User: The target is a methylated-DNA-[protein]-cysteine S-methyltransferase DNA binding domain-containing protein from Planctomycetota.

Target sequence: MSVASTRAQAIAEILWELKKAEKLATLTSIANRAGFAPGTNGRTVATSLKTVRRDWPHLQWWRAVADNGQIDEEQKSYLAEAGFELEPAEDGGAVIESFASQLMLWDEPSDSGD

Starting minibinder, 82 residues: SEEEEKKRREIEADILLLAYRLRRYYQNPNNKELREQIKELIIEIFRKAGSVESFESVFRKIIDRLDPEVREIFEELFREVQ

Backbone model:
């Protein structure tokens, strides 16, 4: 008997938006849009991503990126395949080029009404 | 086939997301952005289903996940995208 968590459903909704816009979002910004507390460096989103990856694998979980723009090795492969420009790091990860320009811009804050 | 089964799983996951969005919209029907996102998702679901699942099967799966009051909203938005 499974009921998808409210946090996981909210994150999936936002990943759907990111996929349509072909944009990325930081973990903290995803939490803020979803209306729950981000925790340190968006940890509340990071914790919920396991469920999101399992239940909505087609929604491109890898568009949810660390607040500092650092990309681990797994995420790097997906981002490169999607056409994002990455600068390799010595630890096997990457840094996203022009990071700010790749981030989703929502027209209004989620708490503004409409 | 493996491709068809992948599409079916995606459709099921998208139906879950649709039900979630419809319930949110029911609680805040002034959310114009959400309203348009629901319509876009409806279109996407039925487009994905075209080769792997009948229209009636998908429609029934959606309806079965919704409370009666939310079903009315879904039917309204579905009419708008036809």
């Amino acid at each position: 008997m499974s009921v998808a968590s409210t946090r996981a459903q909210a994150i999936a909704e936002i990943l759907w938006e990111l996929k349509k816009a072909e944009k990325l979002a930081t973990l903290t910004s995803i939490a803020n849009r979803a209306g729950f507390a981000p925790g340190t460096n968006g940890r509340t989103v990071a914790t919920s991503l396991k469920t999101v990856r399992r239940d909505w694998p087609h929604l491109q979980w890898w568009r949810a990126v660390a607040d500092n723009g650092q990309i681990d090795e797994e995420q790097k492969s997906y981002l490169a395949e999607a056409g994002f420009e990455l600068e390799p790091a010595e630890d096997g990860g990457a840094v996203i080029e022009s990071f700010a320009s790749q981030l989703m811009l929502w027209d209004e804050p989620s708490d503004s009404g409409d | 086939s493996e491709e068809e089964e992948k599409k079916r799983r995606e459709i099921e996951a998208d139906i879950l997301l649709l039900a979630y969005r419809l319930r949110r919209y029911y609680q805040n029907p002034n959310n114009k952005e959400l309203r348009e996102q629901i319509k876009e998702l409806i279109i996407e679901i039925f487009r994905k289903a075209g080769s792997v699942e009948s229209f009636e099967s998908v429609f029934r799966k959606i309806i079965d996940r919704l409370d009666p009051e939310v079903r009315e909203i879904f039917e309204e938005l579905f009419r708008e995208v036809q």

How does this design sit?

Advisor: Its first two helices lie against a mostly helical patch. Binder Leu17, Arg21, Gln37, Glu40, Leu41 and Glu44 surround the target's Trp16, while binder Glu10, Ala13 and Asp14 meet a target loop carrying Trp56 and His58. All structures and outcomes here are computed, not measured. The baseline is the best design so far, initially this one.

User: Binder Leu17, in helix 1, packs against target Ala12, Glu13 and Trp16. True or false: swapping leucine 17 to threonine would favor binding.

Advisor: False; predicted binding is far worse, with no reliable pose. Threonine is shorter and more polar, and probably cannot fill this central hydrophobic spot.

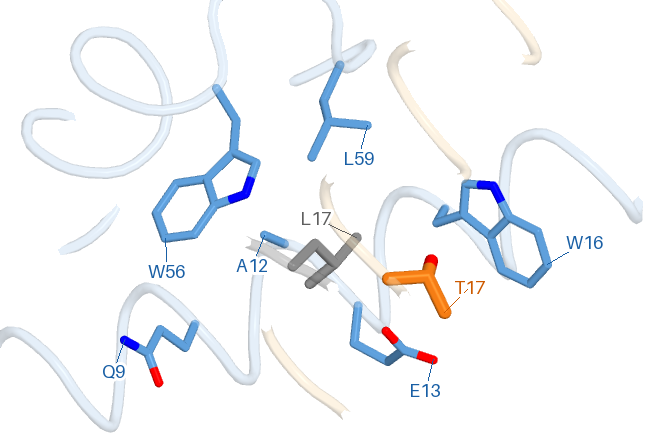
Leucine 17 to threonine near target Ala12, Glu13 and Trp16, with the old side chain gray, the new one orange and target residues blue. In every panel, a dashed line is a polar contact in that particular model; the description keeps to bonds found in a majority of the models.

User: Binder Ala13, in helix 1, rests on target Trp56 and makes a backbone hydrogen bond to it. Would you expect alanine 13 to valine to help engagement?

Advisor: No, it should hinder engagement greatly, and the model finds no convincing placement. Valine branches right beside the backbone, which may strain the helix or crowd that hydrogen bond.

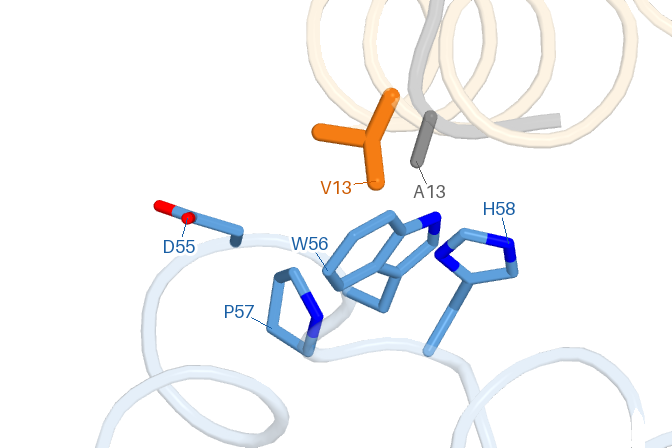
Alanine 13 to valine, with target Trp56 and His58.

User: Binder Phe78, in helix 4, has no steady target contact. Tighter or looser after phenylalanine 78 to tryptophan?

Advisor: Neither, really, in the prediction. Tryptophan stays clear of the target too, and the baseline stands.

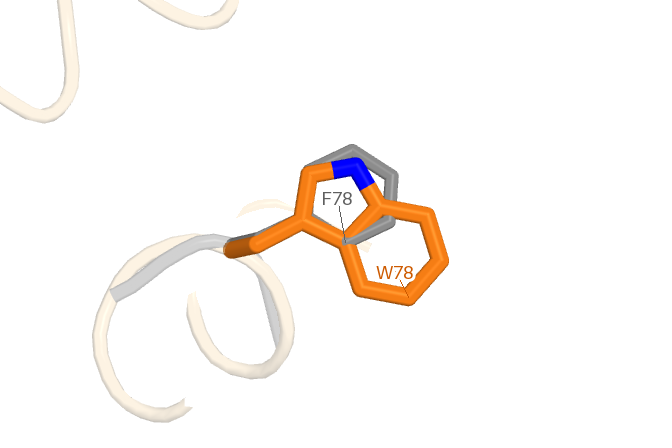
Phenylalanine 78 to tryptophan, with no target residue close enough to draw.

User: Take leucine 17 to asparagine, asparagine 31 to phenylalanine and glutamine 37 to arginine. Binder Leu17 is central, and Asn31 sits in a loop off the interface. Gln37, in helix 2, packs on target Trp16 and hydrogen-bonds to target Glu17. Does this mutant stick better?

Advisor: No, modelled binding is much worse, and the pose is uncertain. A polar residue replacing binder Leu17 is a likely cause, as with threonine, though the swaps cannot be separated.

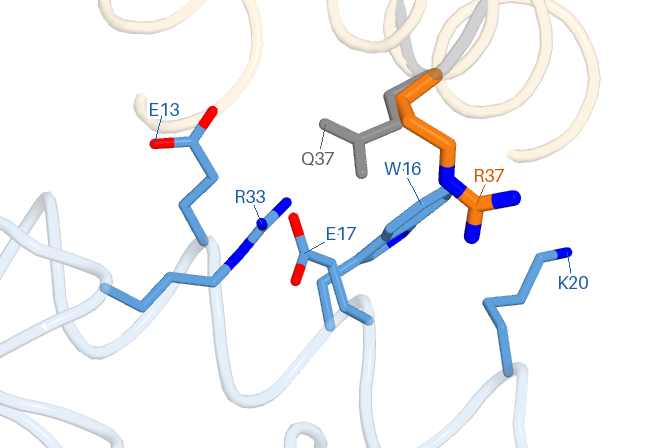
Glutamine 37 to arginine, laid onto the baseline's pose, near target Trp16 and Glu17.

User: Binder Arg24 forms a salt bridge with target Glu13, Leu34 grazes that residue, and Gln37 meets target Trp16 and Glu17. True or false: arginine 24 to isoleucine, leucine 34 to methionine and glutamine 37 to asparagine would favor binding.

Advisor: False; they are predicted to disfavor it strongly, leaving no dependable pose. Isoleucine cannot form the salt bridge, which may matter, but no swap is isolated.

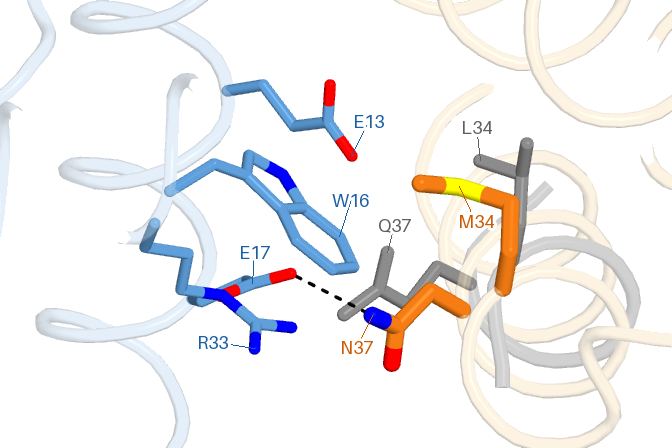
Glutamine 37 to asparagine and leucine 34 to methionine, near target Glu13, Trp16 and Glu17.

User: Binder Glu10 leans on target His58, Lys32 has no steady partner, and Gln37 bonds to target Glu17. Would you expect glutamate 10 to alanine, lysine 32 to histidine and glutamine 37 to glutamate to help?

Advisor: No, they should hinder engagement badly. With no trustworthy pose, the cause is unclear; lost packing on target His58 is one possibility.

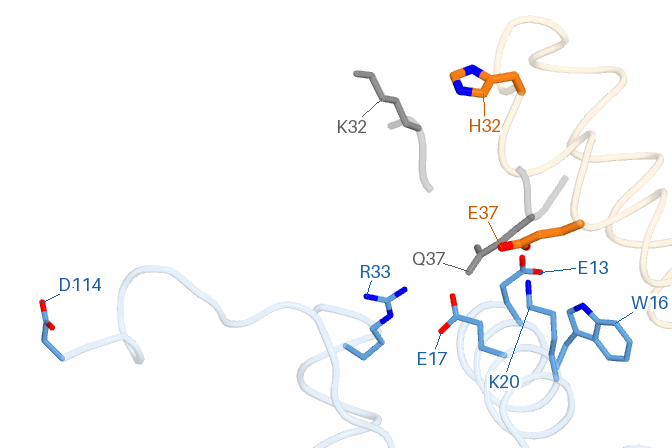
Glutamine 37 to glutamate and lysine 32 to histidine, with target Trp16, Glu17 and Lys20.

User: Binder Arg21 and Arg24 both pair with target Glu13, and Arg21 and Gln37 flank target Trp16. Tighter or looser after arginine 21 to aspartate, arginine 24 to histidine and glutamine 37 to tryptophan?

Advisor: Looser, by prediction. Binder Asp21 puts negative charge beside target Glu13, His24 loses contact, and Trp37 lies on target Glu17 and Lys20. Binder Glu44 also loses its hydrogen bond to target Trp16. Trading salt bridges for repulsion plausibly contributes.

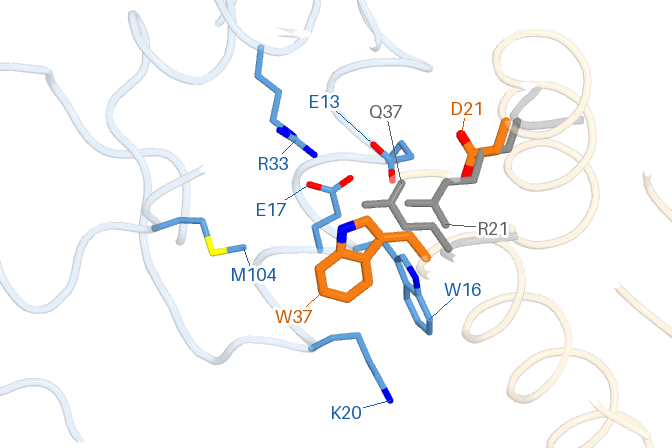
Glutamine 37 to tryptophan and arginine 21 to aspartate, near target Glu13, Glu17 and Lys20.

User: Binder Leu16 brushes target Gln9 and Trp56, Tyr20 packs on target Gln9 and Ala10, and Asn28 is in a loop without steady contact. Do leucine 16 to asparagine, tyrosine 20 to serine and asparagine 28 to tyrosine improve binding?

Advisor: No, computed binding is worse. Binder Ser20 hydrogen-bonds to target Glu13, but Arg21 loses its salt bridge there. Binder Asn16 only skims target Trp56, and Tyr28 finds no partner. The new bond may not repay the lost aromatic packing.

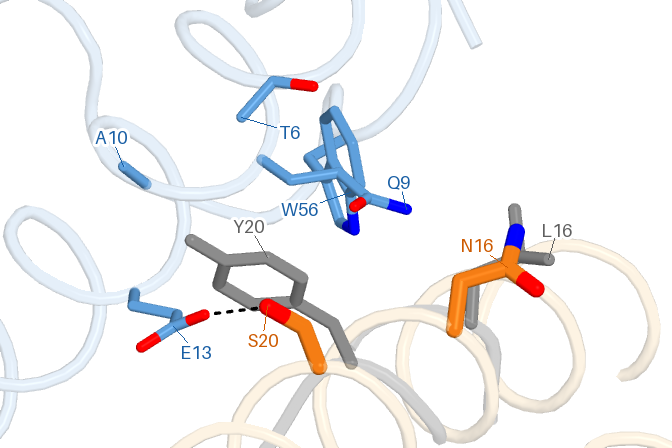
Tyrosine 20 to serine and leucine 16 to asparagine, with target Gln9, Ala10, Glu13 and Trp56.

User: Binder Glu10 touches target His58, while Gln37 and Glu44 hydrogen-bond to target Glu17 and Trp16 respectively. True or false: glutamate 10 to isoleucine, glutamine 37 to alanine and glutamate 44 to serine would favor binding.

Advisor: False; predicted binding falls steeply and the pose is unresolved. The shorter side chains at binder positions 37 and 44 probably cannot reach their partners, though the isoleucine may share the blame.

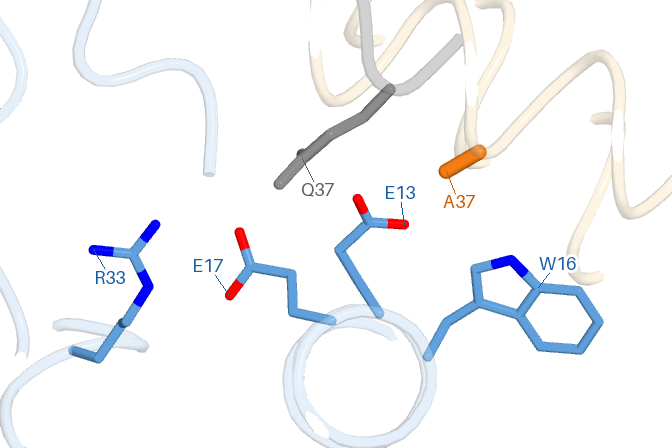
Glutamine 37 to alanine, near target Trp16 and Glu17.

User: In binder helix 2, Glu40 and Leu41 pack on target Trp16, and Lys48 just reaches target His58. Would you expect glutamate 40 to tyrosine, leucine 41 to isoleucine and lysine 48 to proline to help?

Advisor: No, they should hinder engagement severely, and no credible pose emerges. Proline may distort the helix, or the other swaps may spoil the fit around target Trp16.

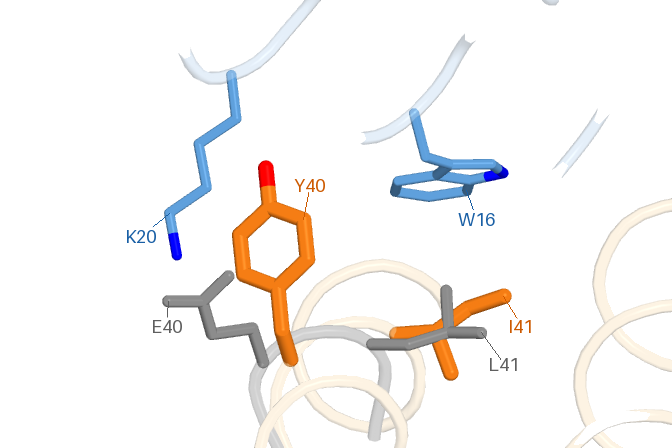
Glutamate 40 to tyrosine and leucine 41 to isoleucine, beside target Trp16 and Lys20.

User: Binder Glu33, in helix 2, forms a salt bridge with target Arg33 but sits near the like-charged target Glu17. Tighter or looser after glutamate 33 to alanine?

Advisor: Much looser, the model predicts. Alanine only grazes target Glu108, and binder Gln37 and Glu44 lose their packing and hydrogen bond, respectively, with target Trp16. The salt bridge seems to outweigh the repulsion, perhaps by positioning helix 2.

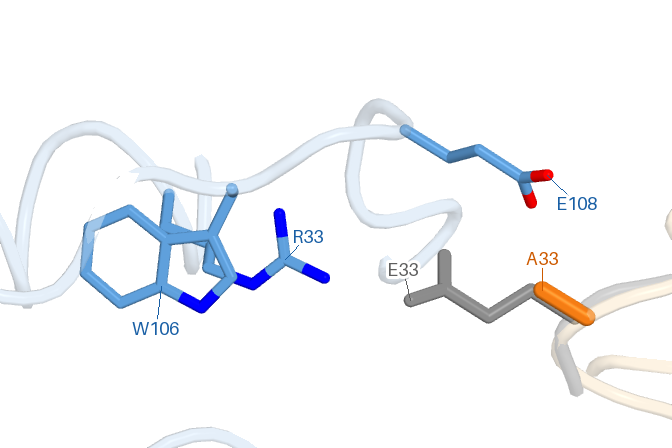
Glutamate 33 to alanine, with target Arg33 and Glu108.

User: Binder Arg21 bonds to target Glu13 and touches target Trp16, Lys32 has no steady contact, and Gln37 meets target Trp16 and Glu17. Do arginine 21 to methionine, lysine 32 to proline and glutamine 37 to glutamate make it stick better?

Advisor: Yes, predicted binding improves, and this mutant becomes the baseline. Binder Met21 packs on target Glu13, while Pro32 stays off the target. Binder Glu37 rests on target Trp16 and pairs with Lys20, though close to the target's acidic Glu13 and Glu17. Binder Glu44 loses its hydrogen bond. The new salt bridge may help, or proline may steady the start of helix 2, but neither is isolated.

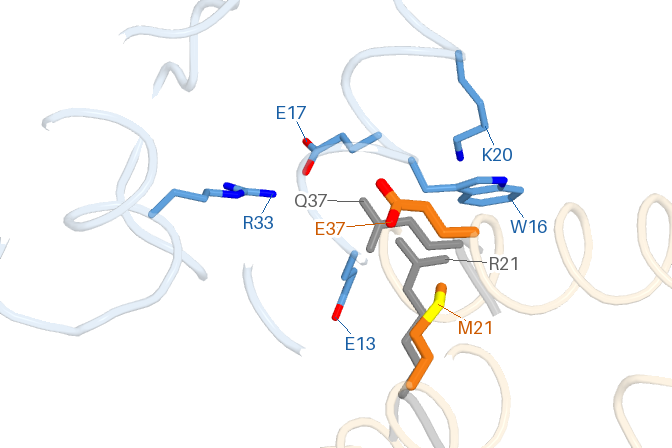
Glutamine 37 to glutamate and arginine 21 to methionine, near target Glu13, Trp16, Glu17 and Lys20.

User: Binder Glu37 now lies among target Glu13, Trp16, Glu17 and Lys20. True or false: glutamate 37 to asparagine would favor binding.

Advisor: True, in the prediction, so the baseline now carries Met21, Pro32 and Asn37. Asparagine still packs on target Trp16 and hydrogen-bonds to both Glu17 and Lys20, while binder Glu44 regains its bond to target Trp16. A neutral amide probably suits these mixed charges by bonding without repulsion. Its earlier poor showing may reflect the different residues accompanying it.

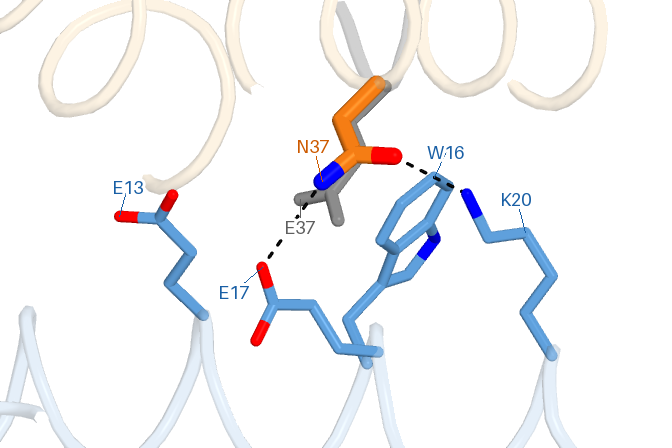
Glutamate 37 to asparagine, with target Trp16, Glu17 and Lys20.

User: Binder Ala13 sits on target Trp56, Met21 on target Glu13, and Arg23 brushes target Gln9. Would you expect alanine 13 to valine, methionine 21 to alanine and arginine 23 to alanine to help?

Advisor: No, they should hinder engagement greatly, and the binder has no clear placement. Valine alone was very damaging in the starting design and may suffice here.

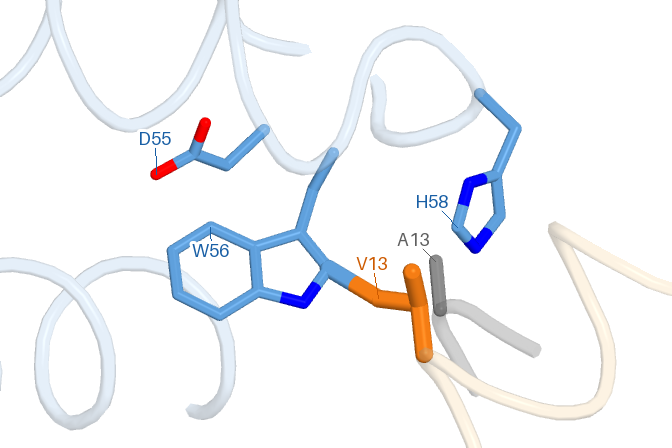
Alanine 13 to valine, beside target Asp55, Trp56 and His58.

User: Binder Glu10 packs on target His58, Arg23 skims target Gln9, and Asn37 bridges target Glu17 and Lys20. Tighter or looser after glutamate 10 to serine, arginine 23 to tryptophan and asparagine 37 to arginine?

Advisor: Looser, as modelled. Binder Ser10 keeps the packing, and Trp23 has no steady contact. Binder Arg37 pairs with target Glu13 and Glu17 but approaches target Arg33, which loses its salt bridge to binder Glu33. That disruption may outweigh the new pairings.

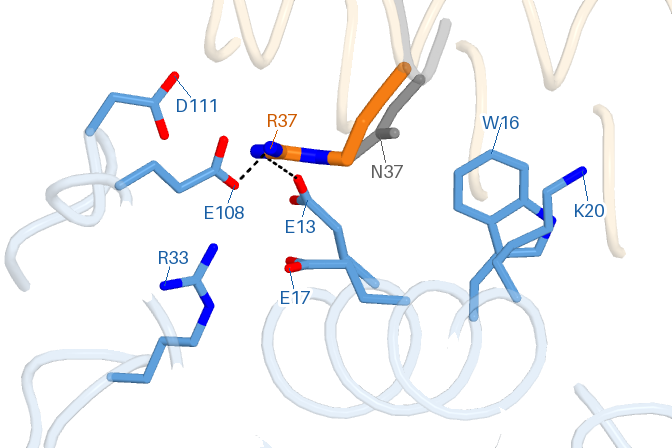
Asparagine 37 to arginine, near target Glu13, Glu17 and Arg33.

User: Binder Ala13 still packs on target Trp56, with its backbone hydrogen bond. Does alanine 13 to leucine improve binding?

Advisor: No, predicted binding stays roughly where it was, and the baseline keeps alanine. Leucine retains those contacts and reaches target His58, while binder Asp14 stops packing there. Valine's problem therefore looks like branching near the backbone rather than size.

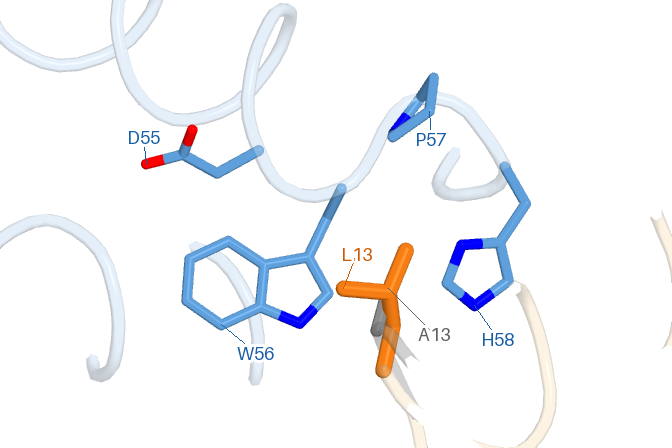
Alanine 13 to leucine, with target Trp56 and His58.

User: Binder Glu10 and Ala13 face target His58 and Trp56, while Glu40 packs on target Trp16 and forms a salt bridge with target Lys20. True or false: glutamate 10 to aspartate, alanine 13 to glutamine and glutamate 40 to glycine would favor binding.

Advisor: False; predicted binding is far worse. Binder Asp10 hydrogen-bonds to target His58, and Gln13 to the backbone of target Asp55. But binder Gly40 hardly meets target Trp16, Leu17 and Glu44 lose their packing and hydrogen bond there, and Asn37 loses its bond to target Glu17. Glycine may loosen this central region, though its effect is not isolated.

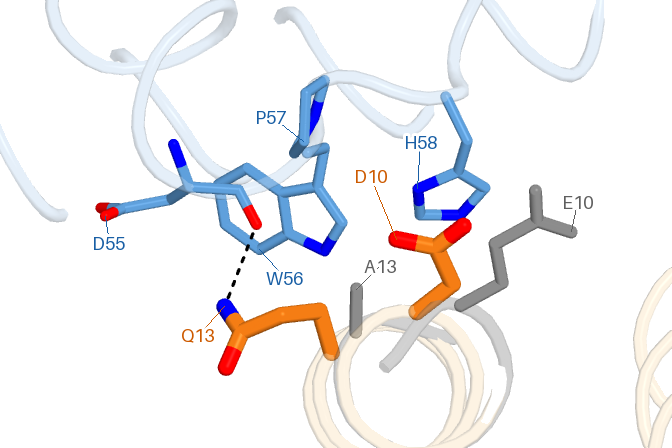
Alanine 13 to glutamine and glutamate 10 to aspartate, near target Asp55, Trp56 and His58.

User: Which design is best overall, and what does this target want?

Advisor: The best carries arginine 21 to methionine, lysine 32 to proline and glutamine 37 to asparagine. It is predicted to bind far better than the start, with a confidently modelled interface.

Final sequence: SEEEEKKRREIEADILLLAYMLRRYYQNPNNPELRENIKELIIEIFRKAGSVESFESVFRKIIDRLDPEVREIFEELFREVQ

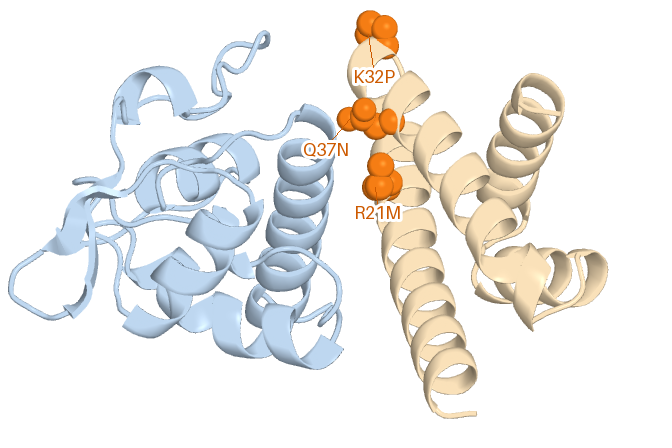
The final complex, with the target pale blue, the binder pale orange and side chains that differ from the start as orange spheres.

The predictions favor enclosing target Trp16 with hydrophobic binder Leu17 and Leu41, supported by Glu40 and Glu44. Binder position 37 does best with a neutral amide linking target Glu17 and Lys20, and binder Glu33 should stay acidic for target Arg33. Around target Glu13, the favored arrangement is aromatic Tyr20, nonpolar Met21 and positive Arg24 on the binder, though none was varied alone. At the target's Trp56 and His58 loop, binder position 13 accepts alanine or leucine, with Glu10 and Asp14 alongside.

They disfavor small polar residues at binder position 17, valine at 13 and alanine at 33. Less certainly, they argue against acid at binder position 21, arginine at 37, glycine at 40, and any new contact that displaces those around target Trp16 or Arg33.